The target is a DUF4402 domain-containing protein from an unclassified Oleiphilus.

Target sequence: MKNVFKKAAIATTLVSGLGAGMAHADTFQALLQIVEPLQLTENTQMNLGQIDPSADAVTCTLAAGGARSGTGCFDAATNGVEGVIDVAGTDGLTFDITLGQSSSNGMTFVPAMIDNGEAALSLTGVTLQAAHQLTLGGTLTVDNATTAAAAAATATSIDYDVSVVYN

Starting binder sequence: DDDDREAALKKEFEKEKKEMEKALEEIKDKDPELYEKLKKLYEKFKEELEKGNFIQTMYYIFAFYTALAQ

Folding the sequences together gives this model.
């Protein structure tokens, strides 16, 4: 079914004439703007690359752009993949961004982001733009090398949270 | 033991500190504007590491290598 082009008609209502002793009623218009709910869409899945659980407390940090650093990065010269998340809503409104860490399989991931050139763990009062994107990386810590090594056959991912709310 | 874990994290970040210092020395004469930006991030990294603020330490590592890659 094809949608027909909507015609926006602006009706100017003129109230003319007063009847003697008659009641009348008029219709007025209230303006509104419907705010589109914030939505997050994963554009690019973050990939931390290969992790070396060689000892407790080794870390692997993924930078935006994919560069990796830390003793916990196996083959650190090989890049990972930065995460990219699209934020949609009503452009021009302000919103807050909060990142959440997660722990699993003896490892903890602490996310970090770049939004409009600003690196942060959380941001407040961000102006939503058309085609708004968050670029993500962060630091994976091997909290327990034995547990992390034992998970090698089964663990393929670790979670992180992105939360957005209008101001 | 939480004290042992924190000491191990400090050791890991001291290794990262040396890698950042190496990267700064390599860029110093090649791109002075980038060098100054990276040096500010490095100084913040050192400050947070000395305080034992490991989440902020991780943040400045992320920020440093993100800037280096640009």
């Amino acid at each position: 079914m094809k949608n027909v082009f909507k015609k926006a008609a602006i009706a100017t209502t003129l109230v003319s004439g007063l009847g003697a002793g008659m009641a009348h009623a008029d219709t007025f218009q209230a303006l509104l703007q419907i705010v589109e709910p914030l939505q997050l869409t994963e554009n690019t899945q973050m990939n931390l690359g290969q992790i070396d659980p060689s000892a407790d407390a080794v870390t692997c940090t993924l930078a935006a752009g994919g560069a990796r650093s830390g003793t916990g990065c196996f083959d650190a010269a090989t890049n990972g993949v930065e995460g990219v998340i699209d934020v949609a809503g009503t452009d021009g409104l302000t919103f807050d961004i909060t990142l959440g860490q997660s722990s699993s399989n003896g490892m903890t991931f602490v996310p970090a982001m770049i939004d409009n050139g600003e690196a942060a763990l959380s941001l407040t009062g961000v102006t939503l733009q058309a085609a708004h994107q968050l670029t993500l990386g962060g630091t994976l810590t091997v909290d327990n090398a034995t547990t992390a090594a034992a998970a090698a056959a089964t663990a393929t991912s670790i979670d992180y949270d992105v939360s957005v709310v209008y101001n | 033991d939480d004290d042992d874990r924190e000491a191990a994290l400090k050791k890991e970040f001291e290794k990262e500190k040396k890698e950042m210092e190496k990267a700064l020395e390599e860029i110093k004469d090649k791109d002075p504007e980038l060098y100054e930006k990276l040096k500010k991030l490095y100084e913040k990294f050192k400050e947070e590491l000395e305080k034992g603020n490991f989440i902020q330490t991780m943040y400045y590592i992320f920020a440093f290598y993100t800037a280096l890659a640009q």

All structures and effects described here come from computational prediction, not measurement, and real binding may differ.

What happens when the binder's F at position 62 becomes Q? F62, in helix 3, rests against the target's A63, A112, M113, I114, A119 and G137.

Result: The change is predicted to impair binding greatly, and the model cannot place the binder reliably. A polar amide probably suits this largely nonpolar patch poorly. The starting design remains the parent sequence, the best so far and the basis for the next trial.

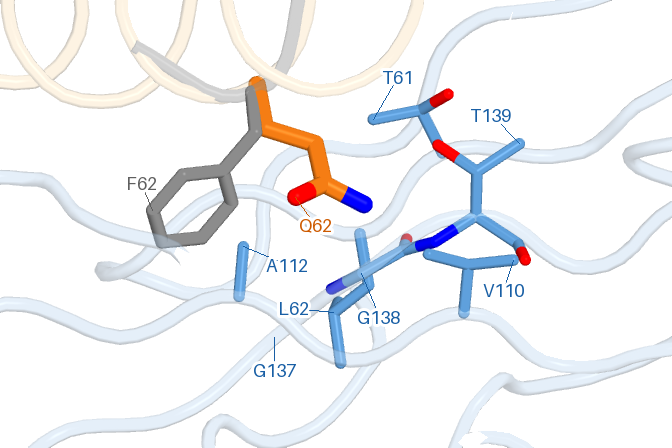
F to Q at position 62, overlaid on the parent's pose near target A112 and G137, with the old side chain gray, the new one orange and target residues blue. Dashes in these pictures mark polar contacts in a single prediction; the description keeps to bonds found in a majority of the models.

How does L to N at position 9 fare? This leucine, in binder helix 1, lies against the target's A57.

Result: Predicted binding is greatly impaired, with no dependable pose. Asparagine is similar in size but polar, so it likely makes a poor partner for the alanine's methyl group.

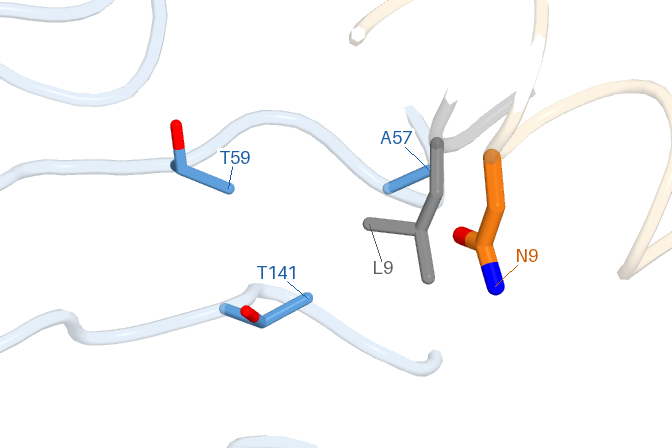
L to N at position 9, with target A57, T59 and T141.

What about A to G at position 69? The binder's A69, near the end of helix 3, only grazes the target's A64.

Result: The model predicts a large impairment and finds no convincing arrangement. So light a contact hardly explains this; glycine's flexibility may loosen the helix.

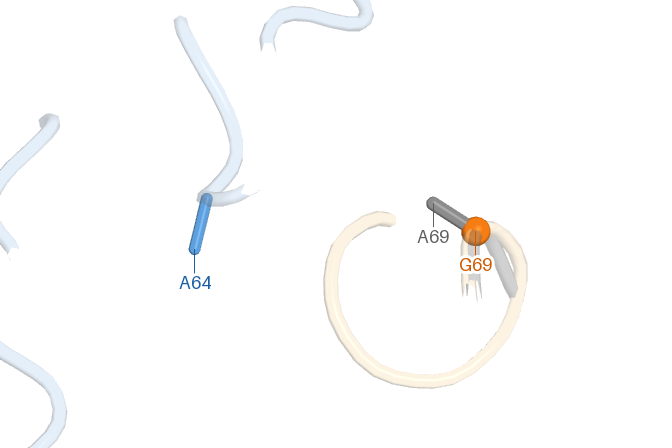
A to G at position 69, overlaid on the parent's pose beside target A64.

What does F to L at position 62 do? The ring on the target's A112 and I114 gives way to a smaller, still hydrophobic side chain.

Result: This is predicted to impair binding severely, leaving the pose uncertain. Hydrophobicity alone seems insufficient, and the ring's broad, flat shape probably matters.

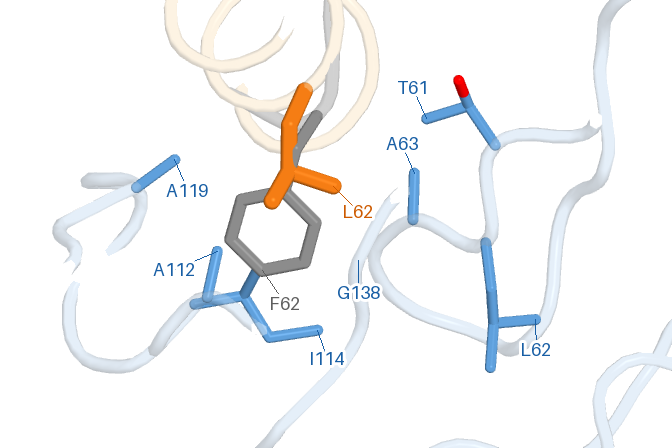
F to L at position 62, with target A63, A112, I114 and A119.

And F to R at position 62? A long, positively charged side chain replaces the ring on that same target patch.

Result: Binding is predicted to be greatly impaired, and no reliable complex emerges. The patch offers no acidic partner to offset the likely cost of burying a charge.

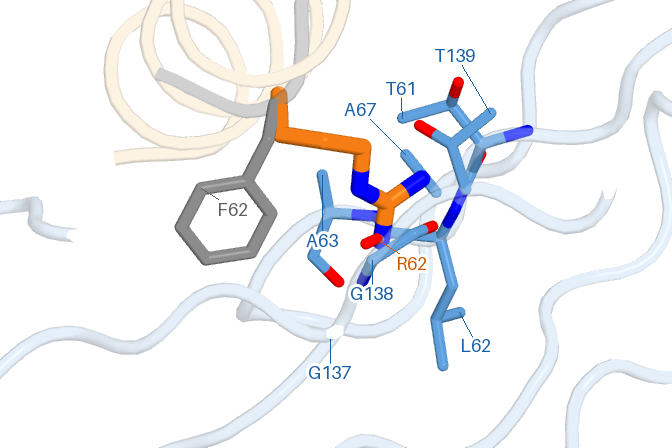
F to R at position 62, overlaid on the parent's pose near target T61, A63 and G137.

How does the binder respond to F to S at position 62? A small hydroxyl side chain takes the place of the ring that spans the target's A63, A112 and G137.

Result: A large impairment is predicted, again without a trustworthy pose. Serine presumably leaves most of the patch uncovered. Like Q, L and R, it lacks an aromatic face.

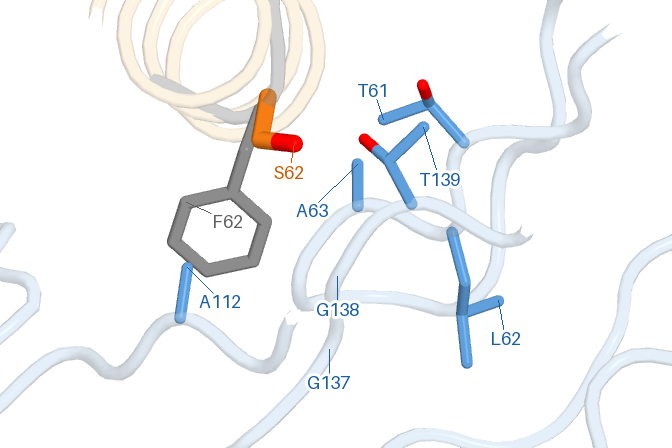
F to S at position 62, overlaid on the parent's pose near target A63, A112 and G137.

What follows from R to E at position 5? R5, in binder helix 1, brushes the target's A57 and D143.

Result: The change is predicted to impair binding sharply, and the binder's placement becomes unclear. Glutamate may be repelled by the negative charge of target D143.

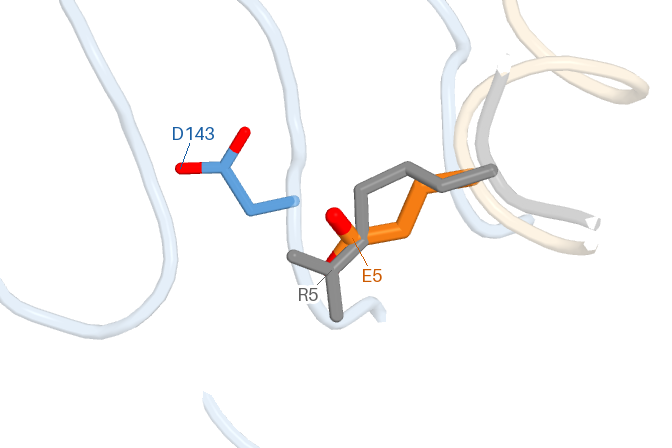
R to E at position 5, overlaid on the parent's pose beside target D143.

What if the change is R to S at position 5? This puts a short, neutral residue where arginine reaches toward the target's D143.

Result: Predicted binding is again greatly impaired, with no settled pose. Repulsion cannot explain this one. Both replacements remove a positive charge, suggesting that attraction to D143 matters despite the light contact.

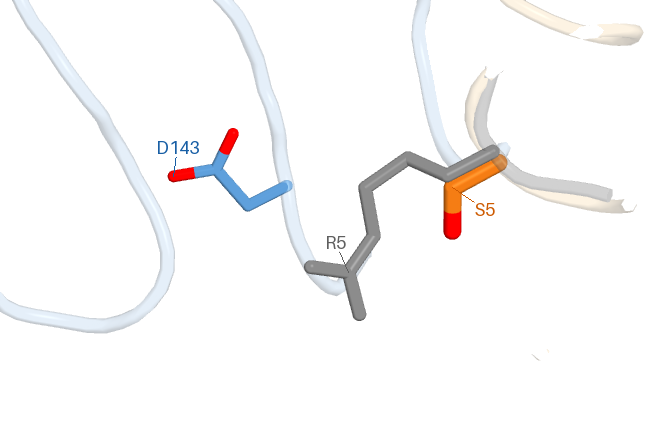
R to S at position 5, overlaid on the parent's pose beside target D143.

What does T to V at position 57 bring? The binder's T57, in helix 3, has no consistent contact with the target.

Result: The change is predicted to improve binding, and V57 joins the parent sequence. Valine makes no lasting target contact either, so the interface does not explain the gain. Swapping a hydroxyl for a methyl may help the binder's own packing.

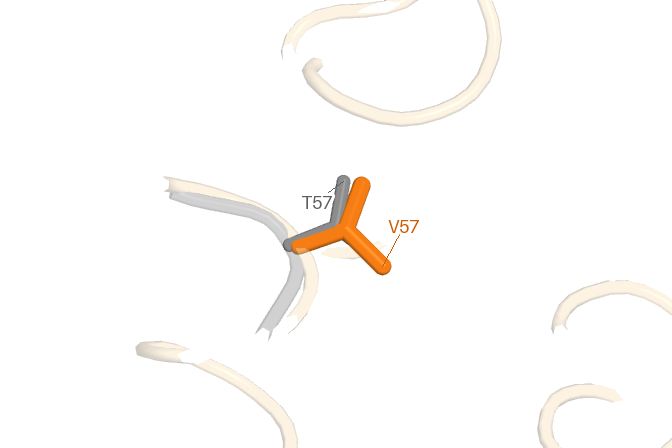
T to V at position 57, with no target residue close enough to draw.

How does L to Y at position 9 turn out? A large aromatic side chain replaces the leucine resting on target A57.

Result: It is predicted to impair binding greatly. Y9 keeps the A57 contact, adds one with target T141 and hydrogen bonds to D143. However, the binder's E16 loses its hydrogen bonds to target S69 and the G70 backbone. The bulky ring may shift helix 1, so that a local gain costs contacts farther along.

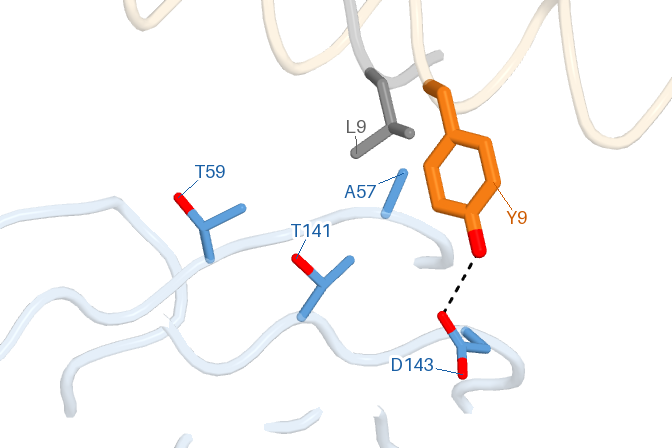
L to Y at position 9, with target A57, T59, T141 and D143.

What is the effect of M to F at position 58? M58, in binder helix 3, lies across the target's V110 and T139, both in strands.

Result: The prediction is a large impairment, with no reliable docking. A rigid ring may not fit where flexible methionine does.

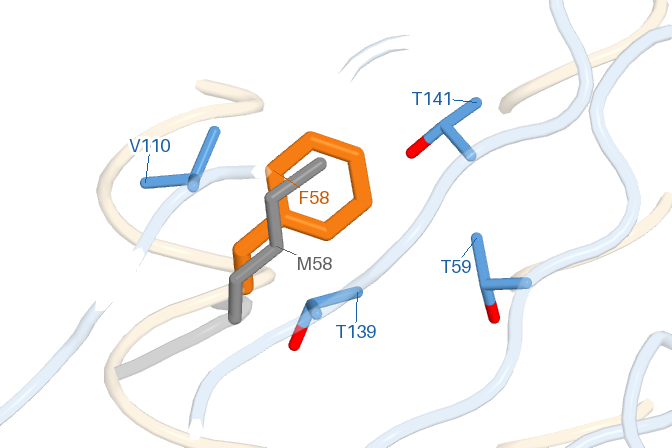
M to F at position 58, with target T59, V110, T139 and T141.

What about Q to R at position 56? The binder's Q56, also in helix 3, just skims L121 in a target loop.

Result: Binding is predicted to be severely impaired, and the model settles on no clear pose. The faint original contact offers little explanation, though added length and charge may be unwelcome beside a leucine.

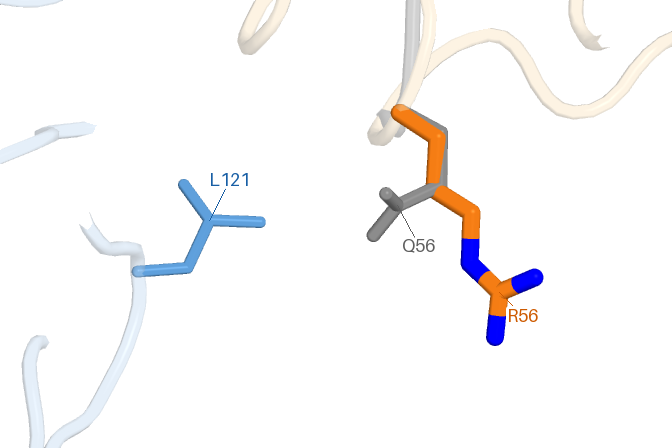
Q to R at position 56, overlaid on the parent's pose beside target L121.

Where does L to I at position 9 lead? The side chain against target A57 keeps its size and hydrophobicity but branches closer to the backbone.

Result: Even this is predicted to impair binding greatly, leaving no credible pose. With N, Y and I all faring poorly, the site seems to need leucine's particular shape as well as its nonpolar character.

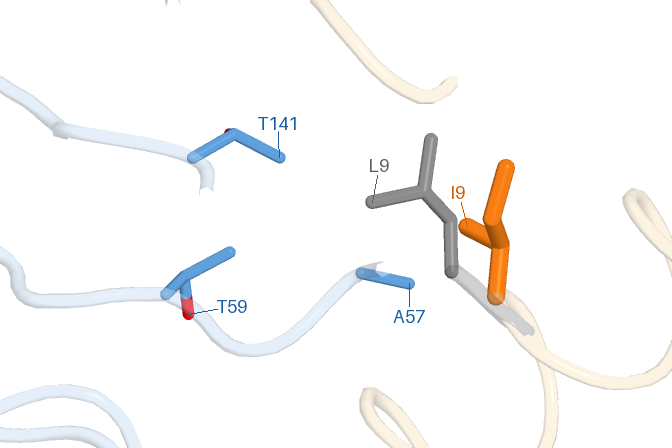
L to I at position 9, with target A57, T59 and T141.

How about M to L at position 58? A shorter, branched hydrophobic residue replaces the methionine on target V110 and T139.

Result: A large impairment of binding is predicted. L58 still touches both residues, but in helix 1 the binder's F13 loses contact with target T59, and E16 loses its hydrogen bonds to S69 and the G70 backbone. Methionine's slender, adaptable chain may let both helices sit properly in a way that L and F do not.

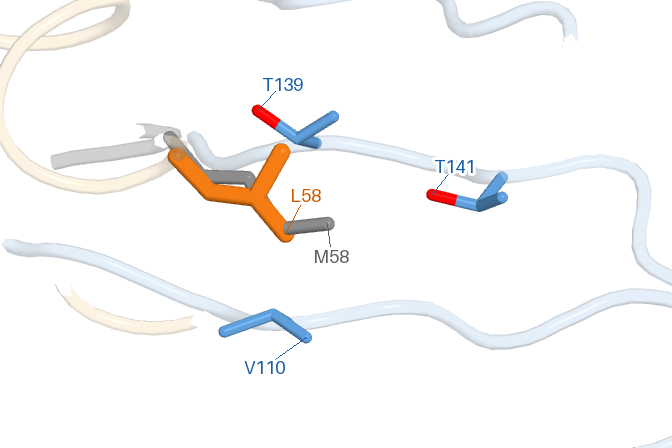
M to L at position 58, with target V110, T139 and T141.

What comes of E to R at position 12? E12, in binder helix 1, presses against the target's V58 and T59 and hydrogen bonds to the side chains and backbones of T59 and T71.

Result: The reversal of charge is predicted to impair binding. R12 instead touches target A57, hydrogen bonds to T141 and forms a salt bridge with D143. Elsewhere, binder R5 loses the salt bridge it makes with D143 in the current parent sequence, L9 leaves A57, and E16 gives up its hydrogen bond to S69 while gaining one to T59. Binder F54 picks up contacts with target T108 and T141. The binder appears to shift, and the new contacts seemingly do not repay the loss of glutamate's network.

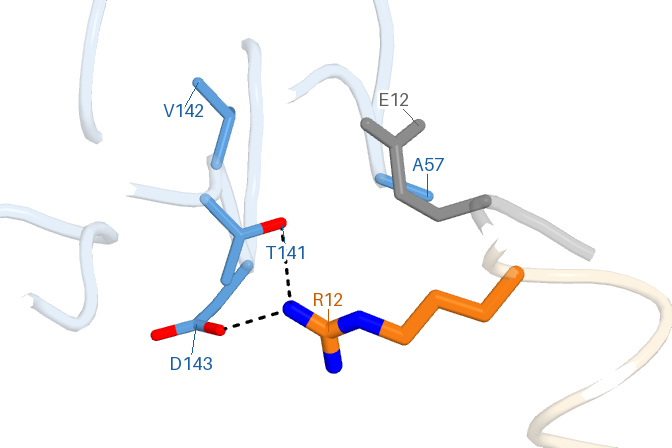
E to R at position 12, with the old binder overlaid on the new pose near target A57, T141 and D143.

What happens with T to S at position 66? T66, in binder helix 3, touches the target's A64 and I114 and hydrogen bonds to the A64 backbone.

Result: This is predicted to improve binding, and S66 is carried forward alongside V57. Serine keeps the hydrogen bond and the contact with A64 but no longer touches I114. The hydroxyl seems to be the useful part, and dropping the methyl may ease a tight fit.

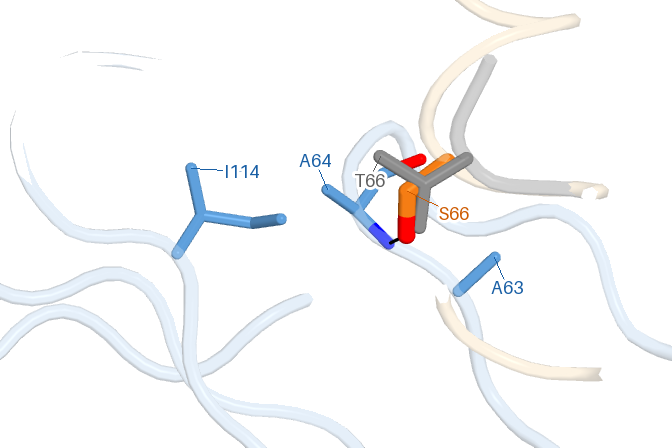
T to S at position 66, with target A63, A64 and I114.

How does M to F at position 58 behave now that the parent sequence includes S66? The methionine still rests on target V110 and T139.

Result: Once more the change is predicted to impair binding greatly, without a dependable pose. The ring appears to suit this site no better than before, and M58 stays.

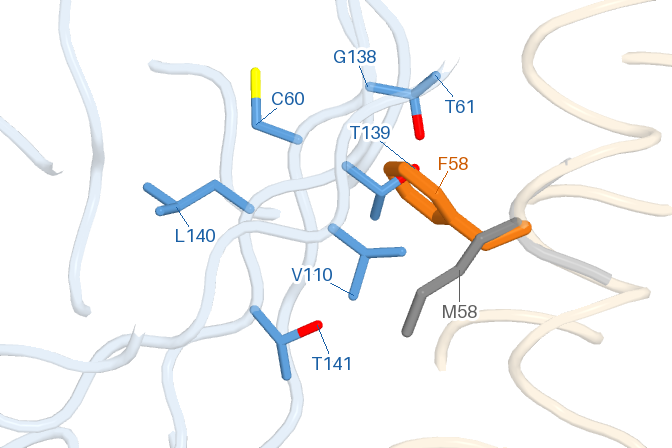
M to F at position 58, overlaid on the parent's pose near target V110, T139 and T141.

The best design overall carries T to V at position 57 and T to S at position 66. Its interface is modelled with confidence, and it is predicted to bind far better than the starting design.

Final binder sequence: DDDDREAALKKEFEKEKKEMEKALEEIKDKDPELYEKLKKLYEKFKEELEKGNFIQVMYYIFAFYSALAQ

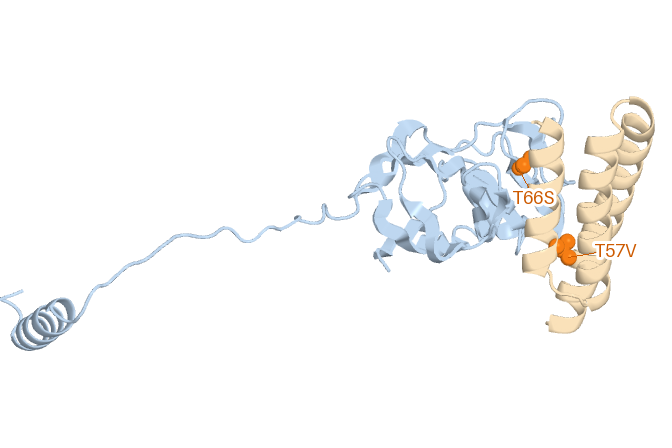
The final complex, with the target pale blue, the binder pale orange and the changed side chains as orange spheres.

For this target, the predictions favor closely fitted nonpolar side chains supported by specific polar contacts. On binder helix 3, they favor phenylalanine at 62 over the target patch around A112, I114 and G137, flexible methionine at 58 on V110 and T139, and a small hydroxyl at 66 for the A64 backbone. Valine is preferred to threonine at 57, away from the interface. The binder's I55, Y59, I61 and Y65 add further contacts, though no trial tests them.

On helix 1, the predictions favor arginine at 5 for target D143, leucine at 9 against A57, and glutamate at 12 to accept hydrogen bonds from T59 and T71. The binder's F13 on target T59 and E16 at S69 and G70 also look worth preserving, since their contacts are lost in some of the poorer variants.

The predictions argue against removing the ring at 62, reshaping the side chains at 9 or 58, losing the positive charge at 5, reversing the charge at 12, and placing arginine at 56 or glycine at 69. They also suggest judging each change across the whole interface, because new contacts at one position can come with losses at others.